Side-chain replacements in a minibinder against a Vibrionales flavodoxin

The target was a flavodoxin from Vibrionales, with this sequence: MGILTVGTKRMNNEIPEIVQKKNQWLFSQLDIAYPAKESLLGRELYQSKLPSKTYQLLTQDQTPSQIDELHKVDFHKLTVLFSLNQASAYQDETERAYMLEFLSQIMLSDEHVLYIGTQNGDVAASAIVTEAEDSLLISDVVVGSGQSINAFAKQILDFWAQDHASRDKVWVEN

The starting design was a three-helix minibinder of 67 residues: GIAELYARRMIYKVIRRAQAKGISLQEAFDEVWDEHEDFLRETLGADAPEALKFIYKRIEEVVREHS

Structure prediction before any mutation:
Amino acid sequence: MGILTVGTKRMNNEIPEIVQKKNQWLFSQLDIAYPAKESLLGRELYQSKLPSKTYQLLTQDQTPSQIDELHKVDFHKLTVLFSLNQASAYQDETERAYMLEFLSQIMLSDEHVLYIGTQNGDVAASAIVTEAEDSLLISDVVVGSGQSINAFAKQILDFWAQDHASRDKVWVEN
Amino acid sequence: GIAELYARRMIYKVIRRAQAKGISLQEAFDEVWDEHEDFLRETLGADAPEALKFIYKRIEEVVREHS
Repeated sequence: MGILTVGTKRMNNEIPEIVQKKNQWLFSQLDIAYPAKESLLGRELYQSKLPSKTYQLLTQDQTPSQIDELHKVDFHKLTVLFSLNQASAYQDETERAYMLEFLSQIMLSDEHVLYIGTQNGDVAASAIVTEAEDSLLISDVVVGSGQSINAFAKQILDFWAQDHASRDKVWVEN
Repeated sequence: GIAELYARRMIYKVIRRAQAKGISLQEAFDEVWDEHEDFLRETLGADAPEALKFIYKRIEEVVREHS
């Protein structure tokens, strides 16, 4: 039981189960014959960053948003644009390349919906919305300088909720 | 570039198609290309003639390698 005591003090106790649902889905995108080595390195890189992520329930944010339009990624072109924006969060050129190789392989899904935010027609933000029975996760949030994560997440929730029943808990990845 | 990203995405679509339908990679390639060529042409715009040749050849190479 000593290991369990140490384990309960790790950040794992603060990771909602819906996060595991999103990660399992995302990692499964490479469950095909002959995945490219670069895509697999991107998945490994993604996994290496998971311990630094935190999750909090969505809170009110009065900060004005700079994102003027949201787009559900329902097209191949938008998946590539999503991946480019996601990769832009990585400073290292090699890391950006591997992340592009991984994320550009995402297939469209009803339970894991990709969103792009634009500012004056330019892609400026992106995130993933994962749906579960009693909760929602807004994860993989990339925003530009000066853009509040919570404000963008609220925009996404409002947009998503137009077509979906409400959820009791809305988690945001930071 | 962006043509390389589309080529890799198309390759994975071909592989997934072949697995899902139990058909050869070449048959999957033919189906997926027919479904996506117009989309790629529109998306790539002025660069489409050269970029489509690149994408087609990259998919063809993978199909040949694994057939």

Binder helix 1 lay across the site. One end met the target's hydrophobic V80, L84 and L100, the middle passed target E101 and S104 to M107, and the other end reached the target loop from I32 to A36. Helix 2 sat by target H76 and K77, and the tip of helix 3 touched target Y34. All structures and effects here were computed by comparing predicted complexes, and none was measured.

The first trial was Y6F+Y12F+R16A, all in helix 1. Binder Y6 had rested on target V80, Y12 had hydrogen-bonded to target S39 and the A36 backbone, and R16 had bonded to the target backbone at Q29 and Q105. Introduced together, the replacements were predicted to impair binding. The variant could not be placed reliably. Losing the polar groups at 12 and 16 was a plausible cause, though the three effects could not be separated.

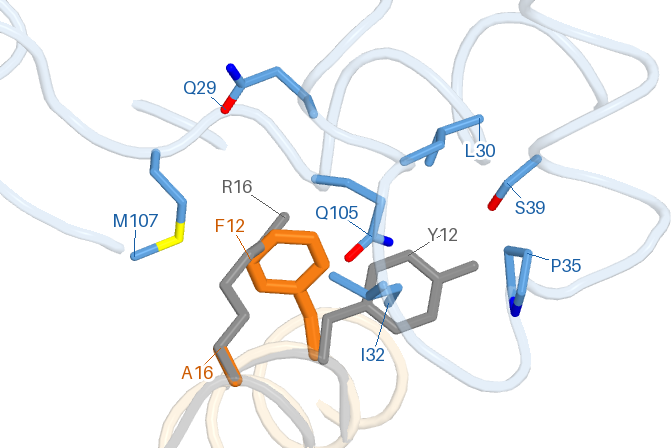
Y12F and R16A, laid onto the earlier pose near target Q29, S39 and Q105, with old side chains gray, new ones orange and target residues blue. The close-ups each come from a single predicted structure, whose polar contacts are dashed; a bond that most other predictions lack is treated as absent in the text.

Next came T43E in helix 2, where the threonine had leaned on target K77. Relative to the starting design, it left the modelled association about the same and was not kept. The glutamate formed a salt bridge with K77, while binder I15 lost contact with target Y34. An exposed ion pair may have gained little over leaving both charges in water.

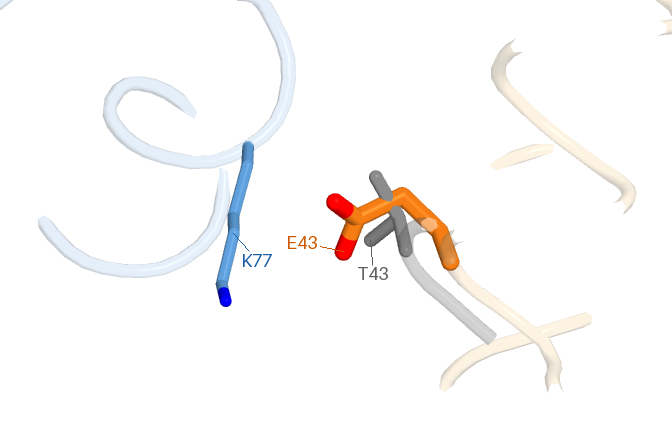
T43E beside target K77.

R16Y replaced the binder arginine that lay against target M107 and bonded to the Q29 and Q105 backbone. Swapped into the starting design, it impaired predicted binding, and no dependable pose emerged. A rigid phenol probably could not stand in for a flexible side chain able to donate hydrogen bonds to separate carbonyls.

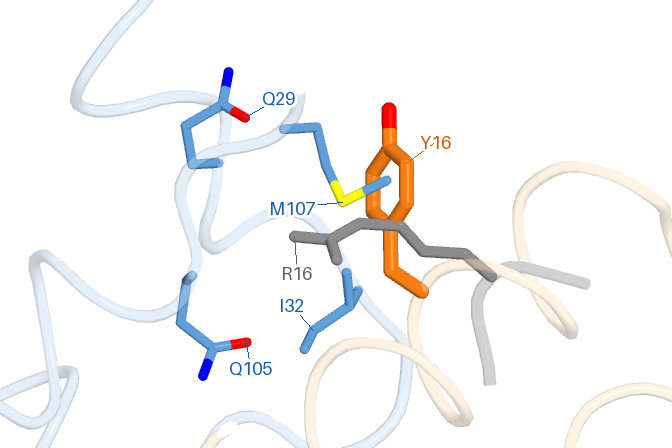
R16Y among target Q29, I32, Q105 and M107.

E4K reversed a charge early in helix 1, where the glutamate had made no steady target contact. Modelled in the complex, this variant appeared to be a far stronger binder, and it became the working design. The lysine only grazed target E101, and binder R16 gained a further hydrogen bond to target Q105. So light a touch hardly explained the size of the gain, but relief of repulsion between the two glutamates may have contributed.

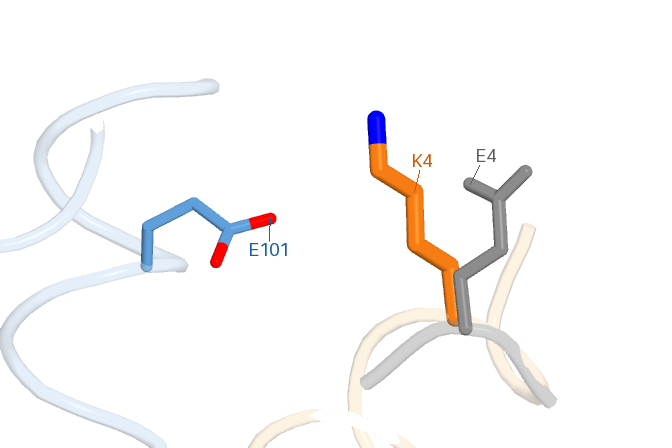
E4K beside target E101.

K4R+Y12I changed that lysine near target E101, along with the tyrosine nestled among target L30, I32, P35 and Q105 and bonded to A36 and S39. The pair made predicted binding far worse. R4 brushed E101 much as lysine had, whereas I12 kept only the I32 and Q105 contacts. Binder R16 also lost its bonds to Q105, although I15 gained contact with target I32. I suspect the short, nonpolar isoleucine left the tyrosine's niche underfilled, but it was not tested alone.

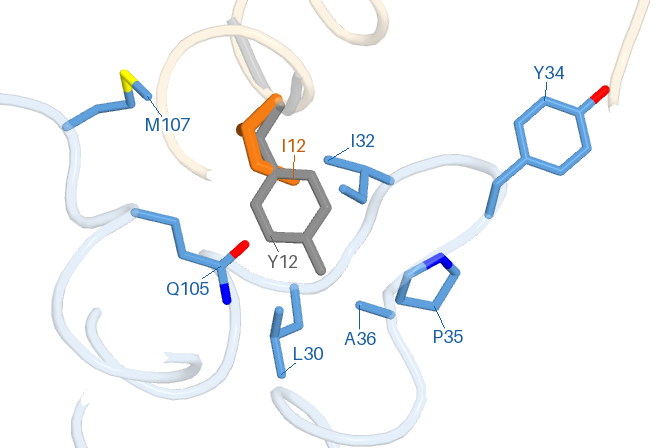
Y12I among target L30, I32, P35, A36 and Q105.

R9V altered the middle of helix 1, where the arginine had touched target T79 and hydrogen-bonded to H76 and the backbone of S104 and I106. With this replacement, computed affinity fell sharply. No convincing complex formed, presumably because valine had neither the reach nor the donors to link those two stretches of the target.

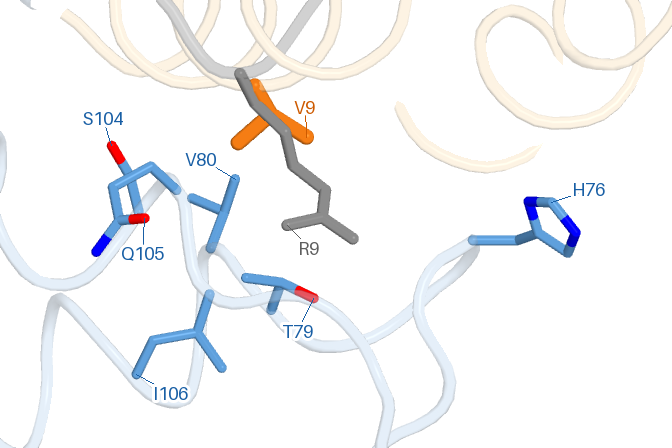
R9V with target H76, T79, S104 and I106.

L5M+Q19W+H66I spanned the interface. Binder L5 had sat on target V80, L84 and L100, Q19 had bonded to the target A33 backbone, and H66 had touched target Y34. Introduced into the working design, the set severely impaired predicted binding and left the pose uncertain. A bulky indole in place of the glutamine amide was one possible cause among the three.

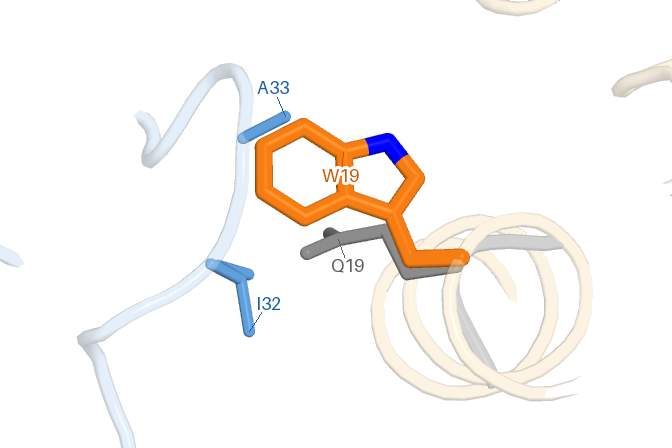
Q19W, laid onto the earlier pose beside target I32 and A33.

R9F+H66R exchanged the arginine linking target H76, S104 and I106, and the helix 3 histidine on target Y34. Relative to the working design, it greatly weakened the modelled association. The new contacts could not be assigned. Phenylalanine's inability to donate side-chain hydrogen bonds may have mattered, though H66R could have shared the blame.

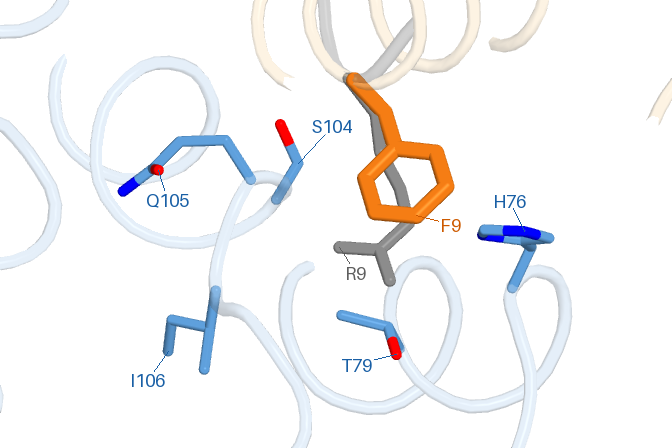
R9F, laid onto the earlier pose near target H76, S104 and I106.

R9Q put an amide in place of the same arginine, between target H76 and the S104 and I106 backbone. Swapped in, it scarcely altered predicted binding, and the working design kept R9. The glutamine lay against H76 and bonded to the backbone of H76 and S104. That suggested that bridging these two stretches mattered more than carrying a positive charge.

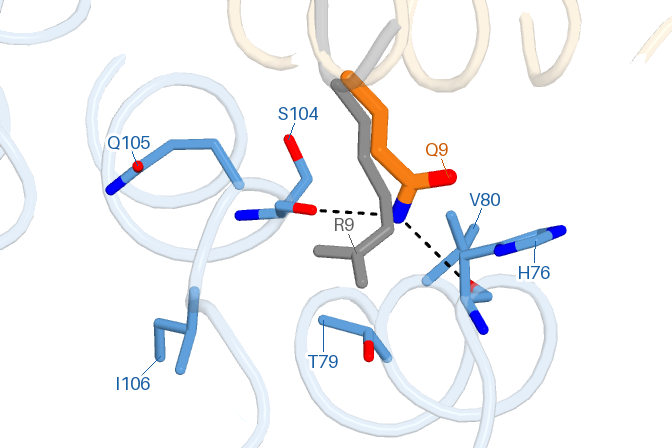
R9Q with target H76, T79, S104 and I106.

R9Y set a phenol where the arginine had bonded to target H76, S104 and I106. Modelled with the target, this variant seemed a far weaker binder and had no well-defined pose. Tyrosine can donate a hydrogen bond, but its ring probably could not deliver it where a flexible chain could.

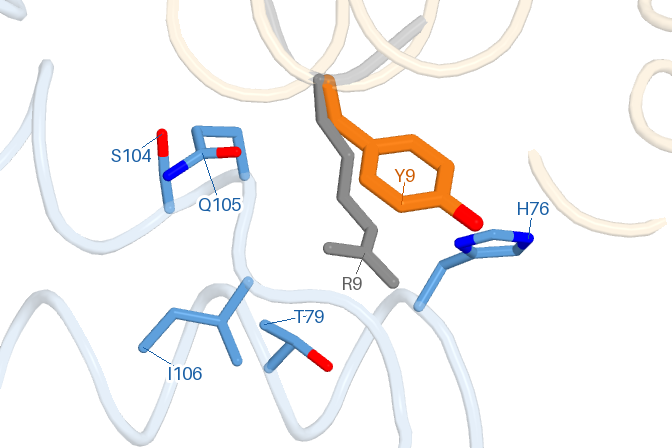
R9Y, laid onto the earlier pose near target H76, T79 and S104.

R9N+Q19L replaced both that bridging arginine and the glutamine bonded to the target A33 backbone. Together they made computed binding far worse, with no trustworthy placement. Asparagine is one methylene shorter than the tolerated glutamine and may have fallen short, while leucine had no side-chain donor for A33. Either could have been responsible.

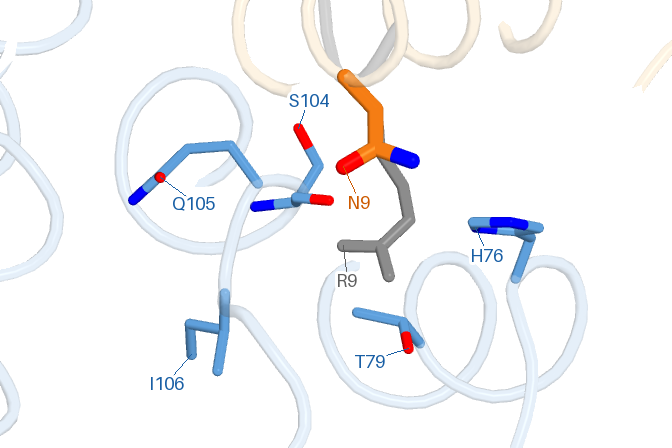
R9N, laid onto the earlier pose near target H76, S104 and I106.

F39Q+T43E lay in helix 2. In the working design F39 had no steady target contact, and T43 rested on target K77. With the pair, predicted affinity rose, and both were carried forward. Q39 skimmed target F75 and H76, while E43 lay against H76 and K77 and hydrogen-bonded to their backbone. Binder L40 now reached H76 too, though R16 lost its bond to the target Q105 backbone. Since T43E alone had been neutral in the starting design, removing the phenyl ring may have let helix 2 settle more favorably, but F39Q was never isolated.

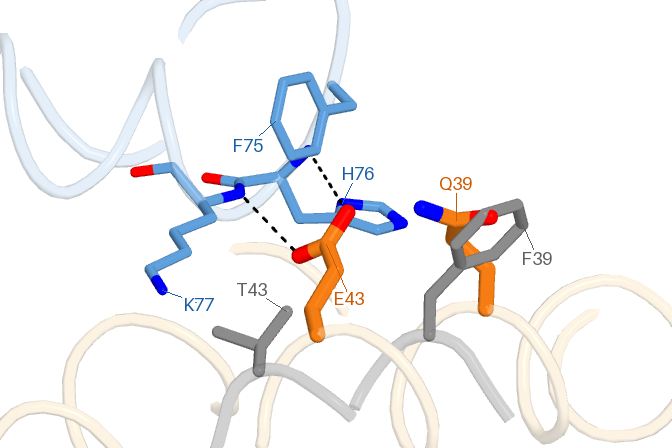
F39Q and T43E with target F75, H76 and K77.

R8I+H36E+R64K made one replacement in each helix. Binder R8 had formed a salt bridge with target E101, H36 had hydrogen-bonded to target H76, and R64 had no lasting target contact. Introduced together, they greatly improved predicted binding and joined the working design. I8 lay against E101, E36 both bonded to and pressed on H76, and K64 stayed clear. Binder R16 recovered its backbone bond to target Q105, while Y12 and K13 lost their packing on target S39 and H76, respectively. In this design binder K4 paired with E101, which perhaps freed position 8 for packing, and a carboxylate may have suited H76 better. No single replacement could be credited.

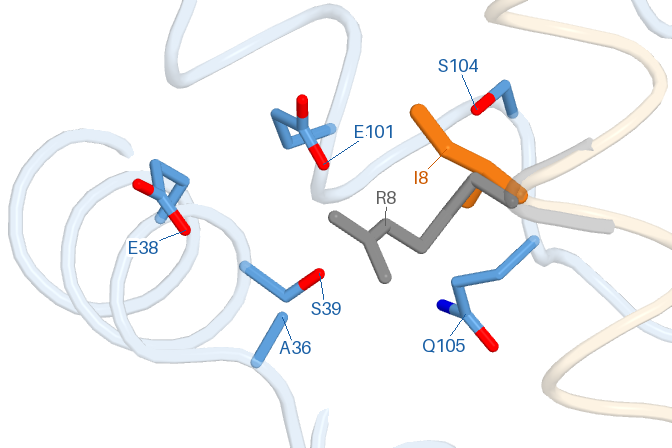
R8I near target S39, E101, S104 and Q105.

R16M changed the arginine that now bonded to target Q105 and the Q29 and Q105 backbone while resting on M107. Relative to the working design, it greatly weakened the computed association, and the pose became unreliable. Methionine kept much of the length and flexibility, so, taken with the tyrosine and alanine variants, this pointed to a need for the guanidinium's hydrogen bonds.

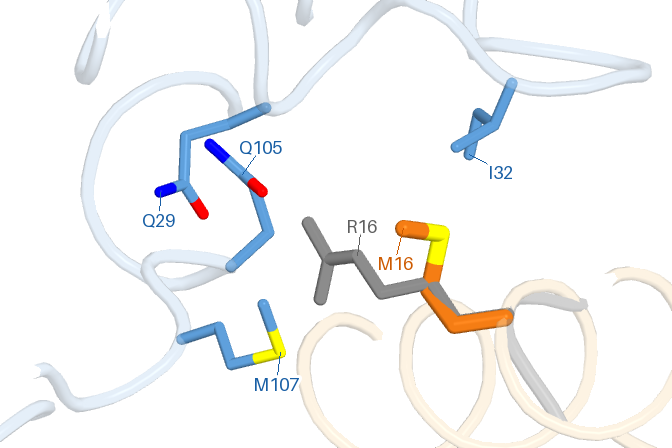
R16M, laid onto the earlier pose near target Q29, Q105 and M107.

K4L+L5M+E43D altered the lysine paired with target E101, the leucine on target V80, L84, L100 and S104, and the glutamate on target F75 to K77. Swapped into the working design, the set badly impaired predicted binding. L4 hardly reached E101, M5 kept the leucine's partners, and D43 touched only K77, without the backbone bonds. Binder L40 also left target H76. The lost salt bridge and the shortened acid seemed likelier causes than the methionine, although their shares were unknown.

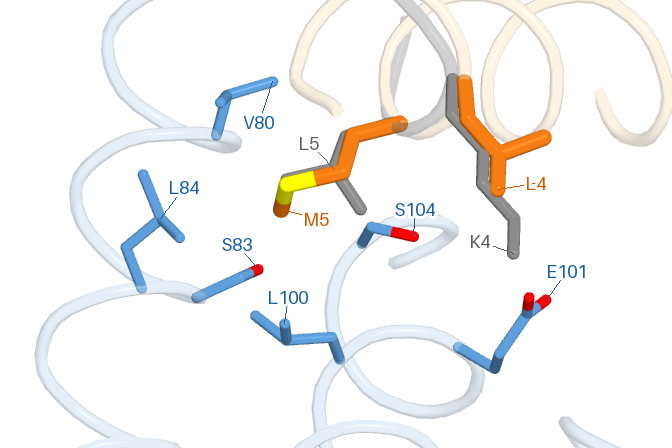
K4L and L5M near target V80, L84, L100 and E101.

Q19K replaced the helix 1 glutamine that touched target I32 and bonded to the A33 backbone. In the modelled complex this variant appeared a far weaker binder, with no secure pose. A charged amine was probably a poor substitute for a neutral amide against this rather nonpolar loop.

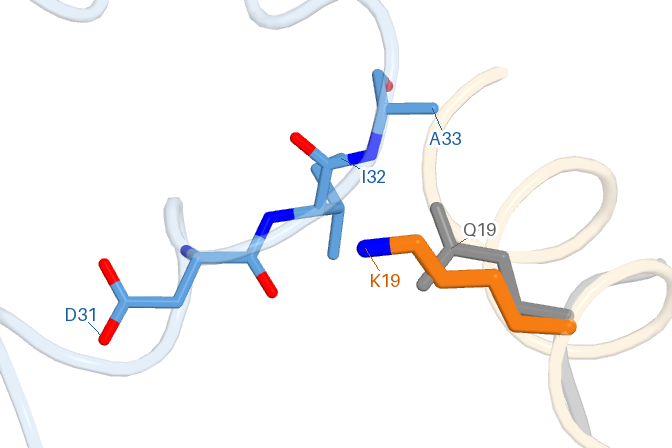
Q19K, laid onto the earlier pose near target D31, I32 and A33.

The best design overall carried E4K+R8I+H36E+F39Q+T43E+R64K. It had a confidently modelled interface and was predicted to bind far better than the start. Its sequence was: GIAKLYAIRMIYKVIRRAQAKGISLQEAFDEVWDEEEDQLREELGADAPEALKFIYKRIEEVVKEHS

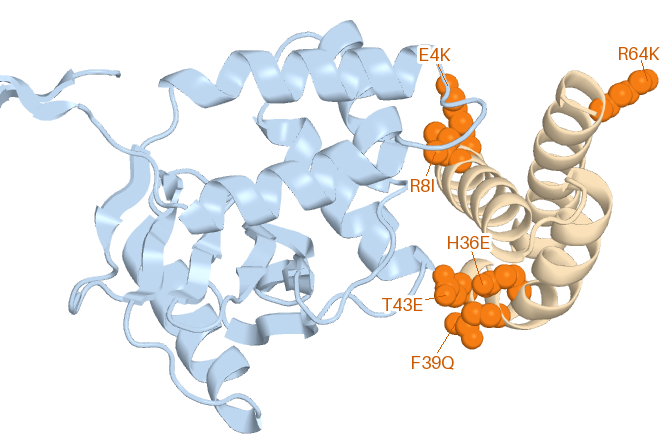
The whole final complex, with the target pale blue, the binder pale orange and side chains differing from the start as orange spheres.

Taken together, the predictions favored a helix 1 that combined packing with hydrogen bonds to the target backbone. Binder position 9 needed a long, flexible donor, arginine or glutamine, between target H76 and S104. Tyrosine was favored at 12, against the target loop around P35, with arginine at 16 for target Q29 and Q105 and glutamine at 19 for target A33. Near target E101, lysine at 4 was far preferable to glutamate, and the best design placed isoleucine at 8 and kept leucine at 5 on the neighboring hydrophobic patch. On helix 2, the predictions favored glutamates at 36 and 43 and glutamine at 39 around target F75 to K77, though those gains came only in combinations. They argued against valine or aromatic rings at 9, giving up arginine at 16, and lysine at 19. With less certainty, since other replacements came along, they also argued against shortening the side chain at 12 or 43, asparagine at 9, and hydrophobic residues at 4 or 19.